The surface this binder covers on its target, a VanZ family protein from Verrucomicrobium, is mostly greasy. Helices rich in leucine, methionine and aromatic side chains run beside a loop of prolines and methionines, with a few polar residues close by. The binder, a 65-residue minibinder, lays two helices and a short tail across it.

Target sequence: MLSRPLPWFCGVAAWFALLFFLSSRPMPQMPGPEIPHMDKIMHATYFMLGSTMLYMGVRLQNPDRSWWQASLIAIGFCALVGLSDEFHQNFVPGRSGNDPYDWMADVLGGFLASGLGGLIYSWVGGKRLVAAPIHR

Starting binder sequence: PPPPFFLFFDFFDFLFLFFFEIYAEEYKRQRREANPLPPGEQEEADEEAEEEAFVLHLYNFVAPP

In silico complex, binder last:
Amino acid sequence: MLSRPLPWFCGVAAWFALLFFLSSRPMPQMPGPEIPHMDKIMHATYFMLGSTMLYMGVRLQNPDRSWWQASLIAIGFCALVGLSDEFHQNFVPGRSGNDPYDWMADVLGGFLASGLGGLIYSWVGGKRLVAAPIHR
Amino acid sequence: PPPPFFLFFDFFDFLFLFFFEIYAEEYKRQRREANPLPPGEQEEADEEAEEEAFVLHLYNFVAPP
């Protein structure tokens, strides 16, 4: 059950729903501390979470996909979702989607997900559950 | 054996809470410096500040400004 792609895709759907929900709301009026780079680190971590789930889903759904194919899908997903989110925020009162560093953090999350997803996949996905080597 | 799906989420939950502790302590420190209170009143103010820090941290994590 845990090596099936569906739970990972469900995780992506929940991930996007939370992103959309909070991005649709005005920012809280109580400005927080200005800790250098922490907001970028945390946002990259959030996109790493969603992108890793997508990576796992696409690798498990079609084991013929290579590490590079899944990585490009994960990075492209982060780039497109991040861009869409910035565009969407321009229509939300009290928000501005004009921080290119937020988008860079989104894409960084995709690159990190390629590494983490590759590691997790080797443990739970195509190689450990399929004991026989893939003949080429 | 623990499912990799749940272990995966436990990892991100740990990261979220780890950074929250750092963020919340800095927020409380800034609130104390901005509005010093007598020691008896400071604990209640710190609890309020921690609740505010959690909301701000969640927004920074998911959908920063």
């Amino acid at each position: 059950m845990l090596s099936r792609p569906l739970p990972w895709f469900c995780g992506v759907a929940a991930w996007f729903a939370l992103l959309f929900f909070l991005s649709s709301r005005p920012m809280p009026q109580m400005p927080g501390p200005e800790i250098p780079h922490m907001d970028k680190i945390m946002h990259a971590t959030y996109f790493m979470l969603g992108s890793t789930m997508l990576y796992m889903g696409v690798r498990l759904q079609n084991p013929d996909r290579s590490w590079w194919q899944a990585s490009l899908i994960a990075i492209g997903f982060c780039a497109l979702v991040g861009l869409s989110d910035e565009f969407h925020q321009n229509f939300v009162p009290g928000r501005s989607g004009n921080d290119p560093y937020d988008w860079m953090a989104d894409v960084l999350g995709g690159f990190l997900a390629s590494g983490l997803g590759g590691l997790i996949y080797s443990w739970v996905g195509g190689k450990r559950l399929v004991a026989a080597p893939i003949h080429r | 054996p623990p499912p990799p799906f749940f272990l995966f989420f436990d990892f991100f939950d740990f990261l979220f809470l780890f950074f929250f502790e750092i963020y919340a302590e800095e927020y409380k420190r800034q609130r104390r410096e901005a509005n010093p209170l007598p020691p008896g009143e400071q604990e209640e103010a710190d609890e309020e500040a921690e609740e505010e820090a959690f909301v701000l941290h969640l927004y920074n994590f998911v959908a920063p400004p």

All structures and outcomes here are computed, not measured, with binding judged by how a model rates each predicted interface. Every variant makes its changes in the running best, which at first is the starting binder.

## Variant 1: positions 15 and 23

Carrying L to I at position 15 and Y to H at position 23, the binder is predicted to underperform the running best. In the first helix, L15 only grazes target T45, while Y23 rests on target P33 and M38. A smaller, more polar histidine may cover that pair less well, but the variant has no reliable pose to check.

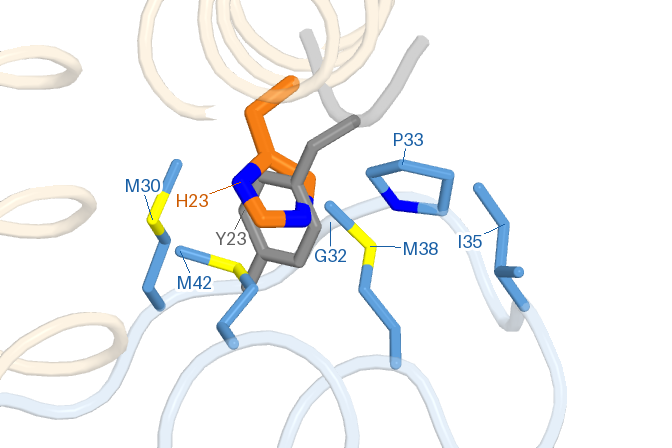
Y to H at position 23 near target P33, I35 and M38, with the old side chain in gray, the new one in orange and target residues in blue. In every panel, a dashed line is a polar contact in that particular model; the text goes by what most predictions agree on, which may be fewer bonds.

## Variant 2: positions 12 and 27

Changing F to Y at position 12 and Y to N at position 27 likely loosens predicted binding. Binder F12 sits among target T45, M48, L49 and L116, and Y27 lies against target G32 and P33. Both changes bring polarity to largely nonpolar contacts. The model cannot place this variant confidently, and either could be responsible.

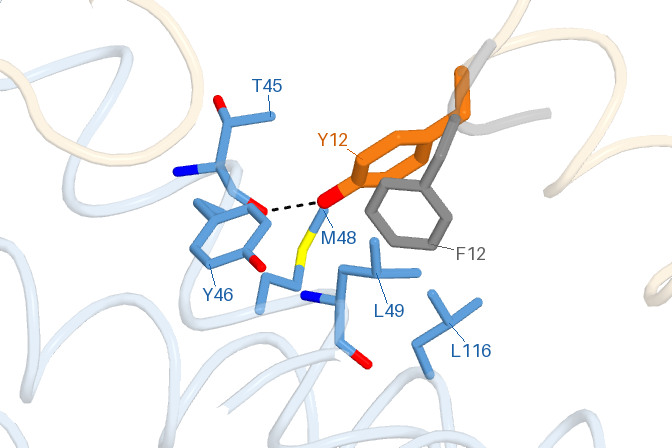
F to Y at position 12, beside target T45, M48, L49 and L116.

## Variant 3: positions 3 and 60

When P to D at position 3 and N to D at position 60 are introduced, predicted binding improves. Binder position 3 trades packing on target L2 for a light touch on S3, while position 60, in the second helix, stays against target D39. Pairing two acids is no obvious benefit, but elsewhere binder F19 gains target T45 and Y23 gains target M42, which may help. Both changes carry forward.

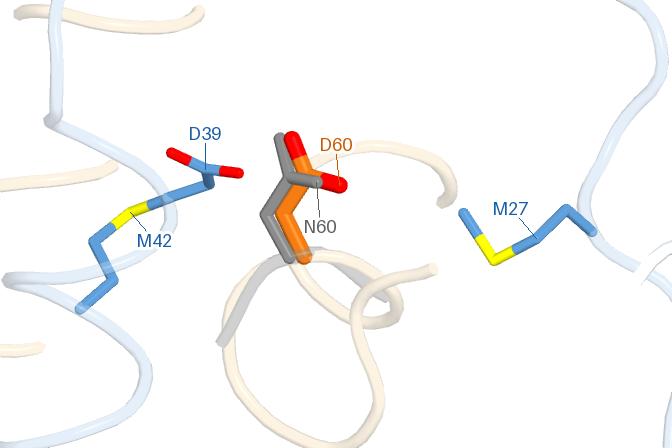
N to D at position 60, beside target M27, D39 and M42.

## Variant 4: position 56

With L to K at position 56, computed binding strength seems far lower than for the running best. The leucine nestles against P28 and M30 in the target's loop, and with lysine no dependable pose emerges. A charge is probably a poor substitute on that oily patch.

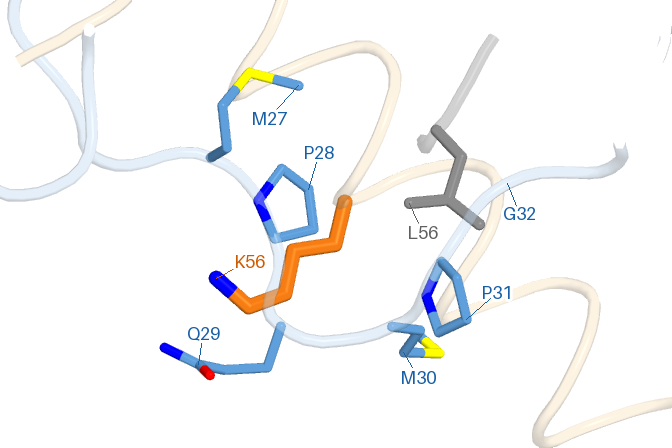
L to K at position 56 near target P28 and M30, with the variant laid onto the earlier design's pose.

## Variant 5: position 26

Predicted affinity for the variant with E to Q at position 26 stays about the same. Both side chains lie on target P33 and I35, suggesting that the charge matters little here. Binder Q30 gains a hydrogen bond to the backbone of target G32, while F19 and Y23 lose their recently added contacts. The change is not kept.

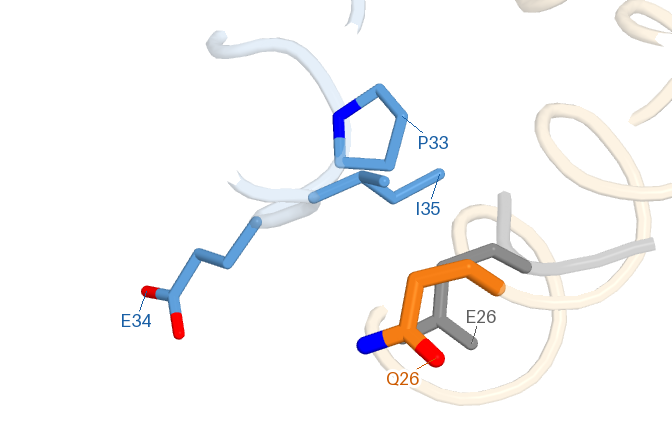
E to Q at position 26, beside target P33, E34 and I35.

## Variant 6: positions 61 and 63

A binder with F to Q at position 61 and A to R at position 63 is expected to fall far short of the running best. F61 packs against target M42, T45 and Y46, and A63 against target L22 and S23. Their backbones hydrogen-bond to target H43 and R95, respectively. Losing the ring or putting a bulky positive charge near R95 could each explain why the model finds no convincing pose.

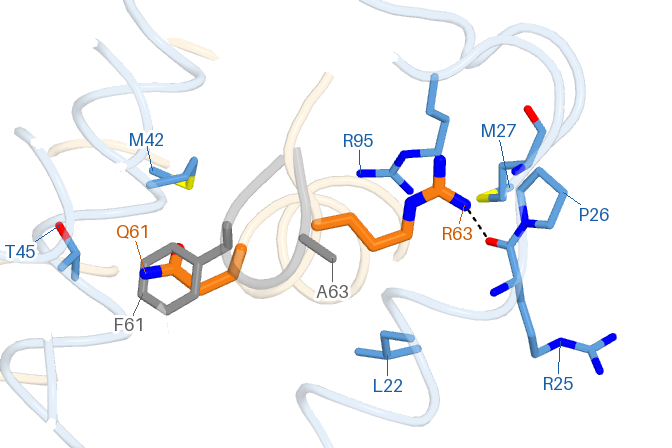
F to Q at position 61 and A to R at position 63, near target L22, M42, T45 and R95.

## Variant 7: position 15

Changing L to F at position 15 likely leaves predicted binding neither tighter nor looser. The ring settles on target M42 and T45, where leucine hardly reached T45. However, binder F19 loses target I41 and T45, and Y23 loses target M42, so the packing seems merely redistributed. Leucine stays.

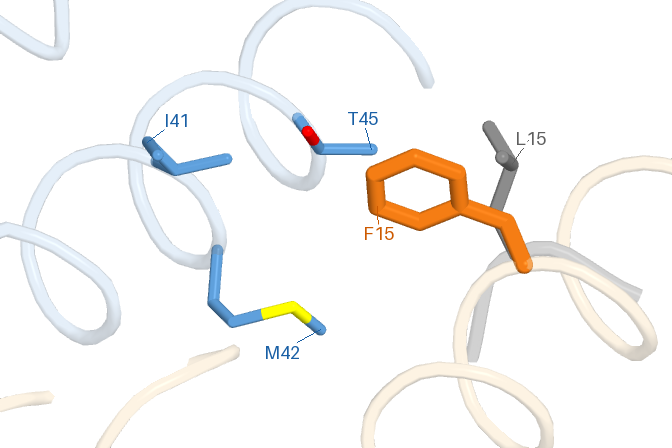
L to F at position 15, beside target I41, M42 and T45.

## Variant 8: positions 21 and 27

When E to K at position 21 and Y to L at position 27 go in, predicted binding improves greatly. Binder position 21 has no lasting target contact either way. L27 covers target G32 and P33, where tyrosine in the running best reached only P33.

The contacts also shift farther along the helix. Binder F11 and L15 pick up target L49, and F12 leaves target T45, M48 and L116 and gains Y46. The helix may be seated better, though neither change can take the credit alone. Both carry forward.

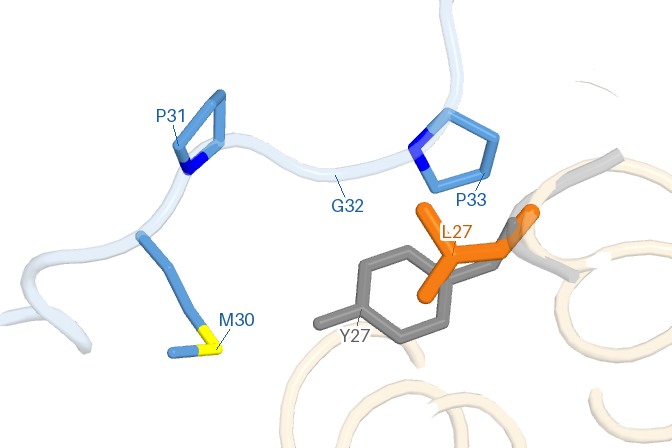
Y to L at position 27, beside target G32 and P33.

## Variant 9: positions 5 and 19

With F to M at position 5 and F to I at position 19, modelled binding strength is far lower. Binder M5 retains target P7 and W8, but I19 holds only target M42, where phenylalanine spanned M38, M42 and T45. Binder F11 and L15 also let go of target L49. The shorter, branched side chain at 19 is a plausible cause, although it is not tested alone.

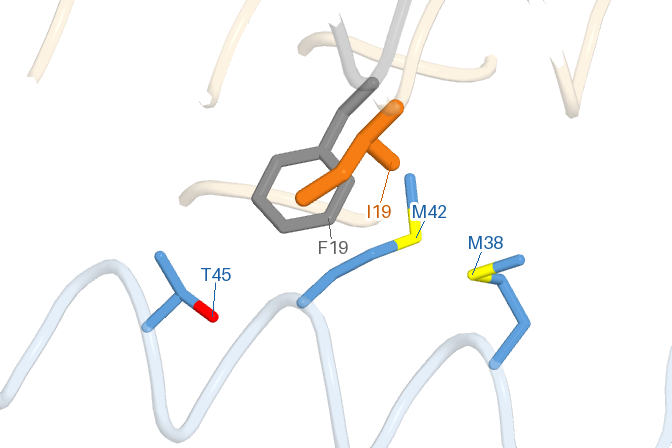
F to I at position 19, beside target M38, M42 and T45.

## Variant 10: positions 4 and 62

Predicted affinity for the variant with P to R at position 4 and V to E at position 62 drops sharply. Binder P4 touches target S3 and V124, while V62 tucks among target L18, L19, L22 and Y46. Burying an acid there should be costly, but without a trustworthy pose the arginine remains a suspect too.

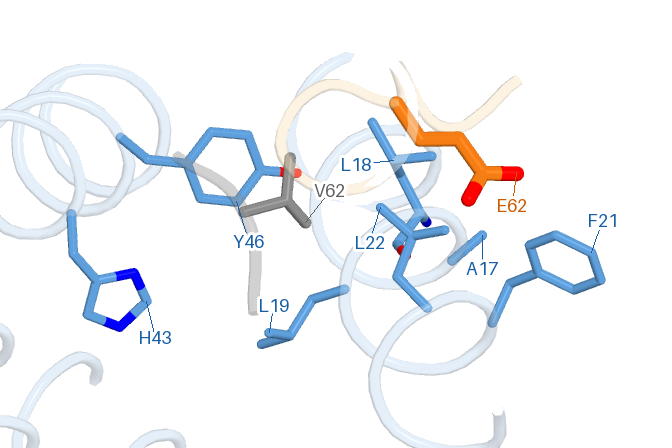
V to E at position 62 near target L18, L19, L22 and Y46, with the variant laid onto the earlier design's pose.

## Variant 11: positions 27 and 60

Returning to two starting residues, with L to Y at position 27 and D to N at position 60, gives a binder predicted to do far worse than the running best. Y27 still meets target G32 and P33, but N60 only brushes target D39 and its neighbors. Binder F11 and L15 lose target L49, and F12 loses target Y46. K21 is still present, so it is apparently not enough to hold that arrangement.

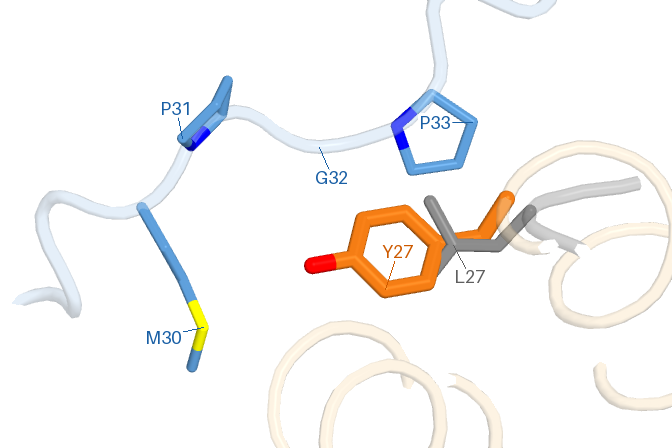
L to Y at position 27, beside target G32 and P33.

## Variant 12: positions 11 and 23

Changing F to T at position 11 and Y to R at position 23 likely makes predicted binding much looser. Threonine gives up the ring's contact with target L49. Arginine keeps target I35, M38 and M42 but loses P33, and binder H57 and D60 slip off target M42 and D39. Both sites may prefer a ring against their nonpolar partners.

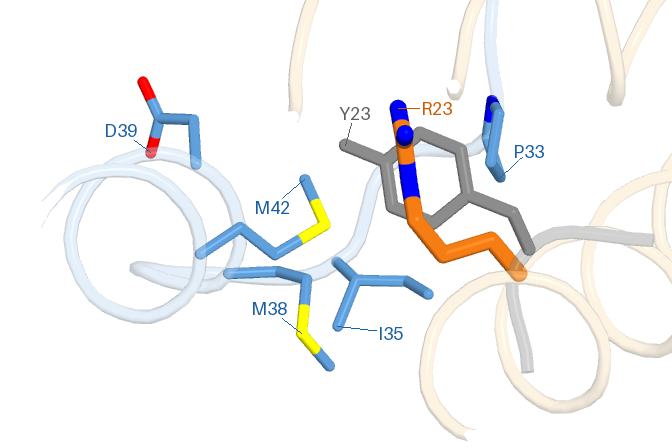
Y to R at position 23, beside target P33, I35, M38 and M42.

## Variant 13: position 57

When H to F at position 57 is introduced, predicted binding declines steeply. Both rings pack on target M42, so the local contact does not explain it. In the other helix, binder F11 and L15 lose target L49, and F12 leaves target Y46 for T45 and M48. The larger, nonpolar ring may disturb how the two helices sit.

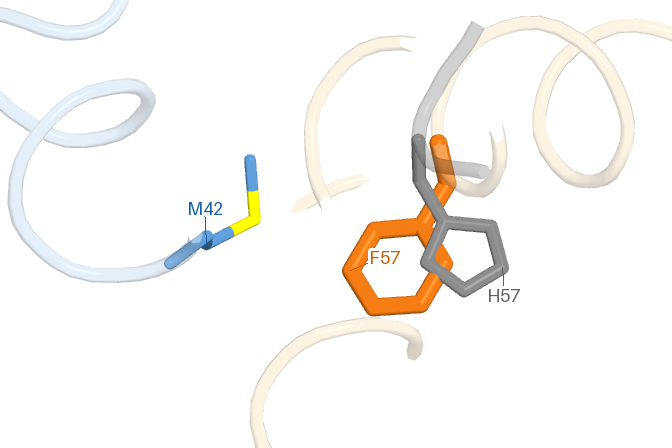
H to F at position 57, beside target M42.

## Variant 14: position 9

With F to V at position 9, computed binding strength seems higher than for the running best. Binder F9 touched target M53 in the starting design, but by now it has no consistent partner, and valine has none either. The contacts offer no explanation for the gain. V9 carries forward.

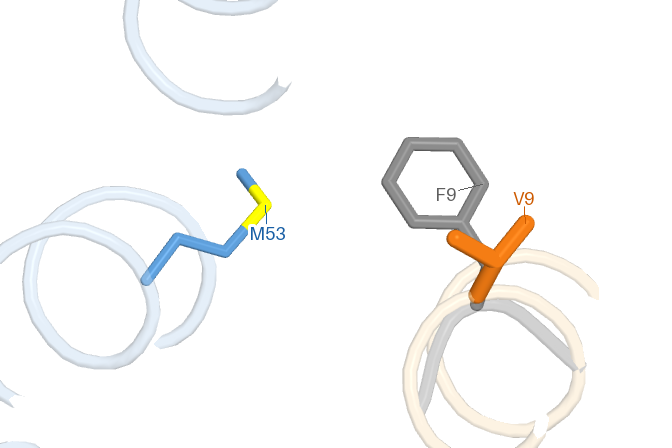
F to V at position 9, with target M53 drawn.

## Variant 15: positions 52 and 58

Predicted affinity for the variant with E to D at position 52 and L to R at position 58 goes down a long way, and its pose is uncertain. Binder E52 leans on target M30, and L58 on target L22. Aspartate has less reach and arginine brings charge to a hydrophobic contact, so either could hurt.

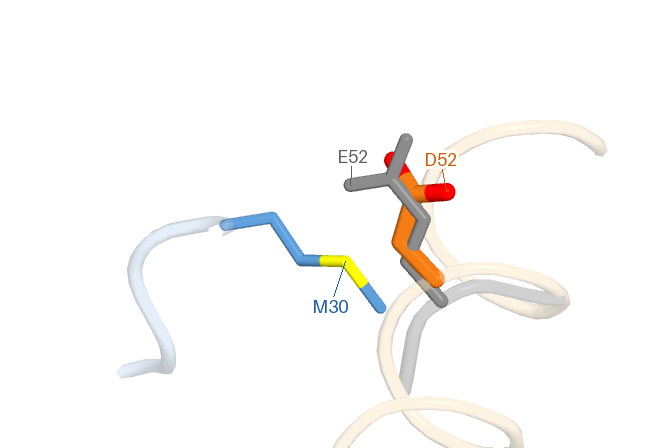
E to D at position 52 near target M30, with the variant laid onto the earlier design's pose.

## Variant 16: positions 60 and 64

Carrying D to F at position 60 and P to N at position 64, the binder is expected to trail the running best. F60 adds target M27 and M42 to the D39 contact, and N64 forms hydrogen bonds with target E86 and D102. Yet binder F61 and A63 lose their backbone hydrogen bonds to target H43 and R95. The new contacts may come at the cost of a well-placed backbone.

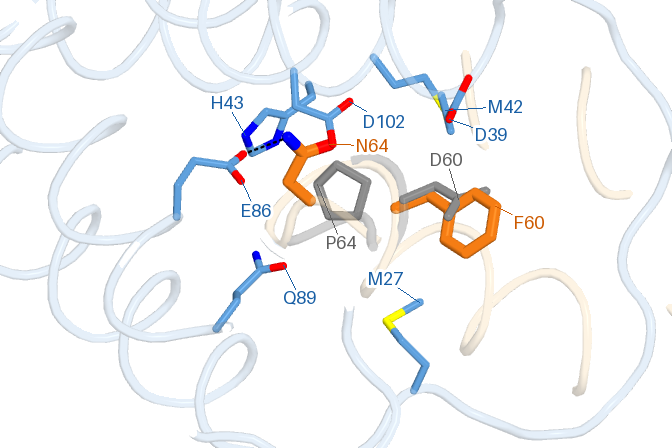
D to F at position 60 and P to N at position 64, near target D39, M42, H43, E86 and D102.

## Variant 17: position 62

Changing V to W at position 62 likely makes the modelled binding far weaker. Tryptophan still touches target L18, L22 and Y46 but misses L19. Backbone hydrogen bonds vanish from binder positions 61 and 62 to target H43, and from 64 to target R95. The pocket seems too small for the double ring.

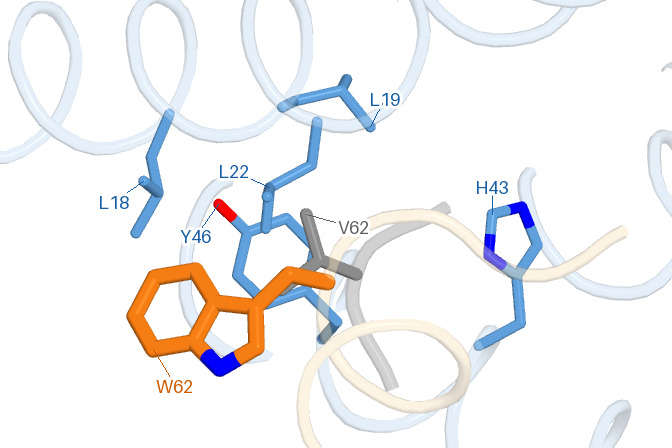
V to W at position 62, beside target L18, L19, L22, H43 and Y46.

## Variant 18: positions 19 and 58

When F to L at position 19 and L to Y at position 58 are introduced, predicted binding declines. Binder L19 keeps target M42 and T45 but loses M38, while Y23 loses target I35 and M38. Binder Y58 adds target L18 alongside L22, which apparently does not make up for the thinner packing.

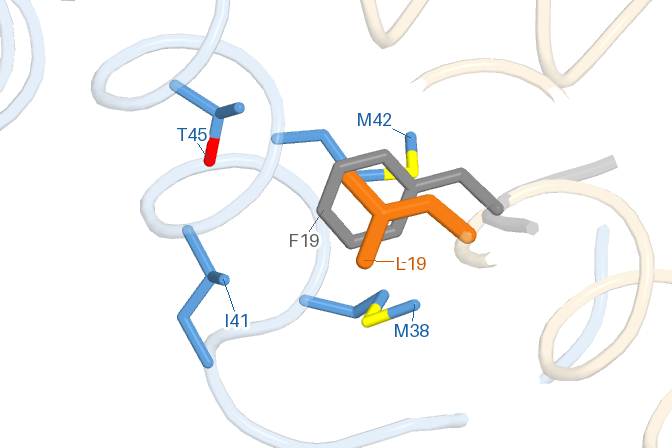
F to L at position 19, beside target M38, M42 and T45.

## Variant 19: positions 5 and 62

With F to W at position 5 and V to G at position 62, predicted binding strength is lower. Binder W5 keeps target P7 and W8 and exchanges G11 for M53. Glycine only skims the pocket valine filled and lacks its backbone hydrogen bond to target H43. The vacated pocket is the likelier cause, though the changes are not separated.

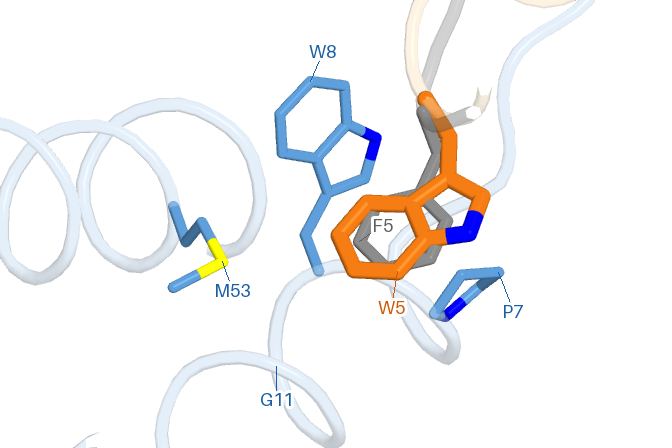
F to W at position 5, beside target P7, W8, G11 and M53.

## What the predictions favor

The overall best is variant 14, which has a confidently modelled interface and is predicted to bind far better than the starting design. It carries P to D at position 3, F to V at position 9, E to K at position 21, Y to L at position 27 and N to D at position 60.

Final binder sequence: PPDPFFLFVDFFDFLFLFFFKIYAEELKRQRREANPLPPGEQEEADEEAEEEAFVLHLYDFVAPP

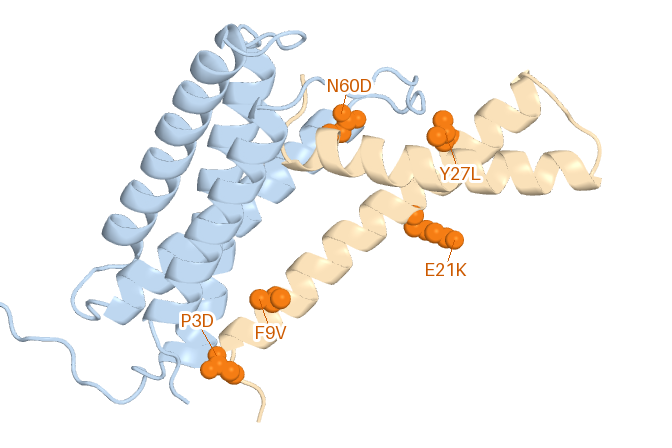
The whole final complex, with the target in pale blue, the binder in pale orange and the side chains that differ from the start as orange spheres.

Along the binder's first helix, the predictions favor broad nonpolar packing. F8, F11, F12 and L15 gather around target L49, while the rings of F19 and Y23 cover target M38 and M42. L27 suits target G32 and P33, and position 26 accepts either glutamate or glutamine. Much of this evidence comes from paired changes, so individual preferences are tentative.

On the second helix, the predictions favor leucine at 56 against target P28 and M30, histidine over phenylalanine at 57, and a compact hydrophobic valine at 62 among target L18, L19, L22 and Y46. The best design also keeps L58 on target L22, D60 beside target D39 and F61 against target M42, T45 and Y46.

The things to avoid are charges on the greasy patches, too much or too little bulk at 62, and added contacts that cost the binder its backbone hydrogen bonds to target H43 and R95.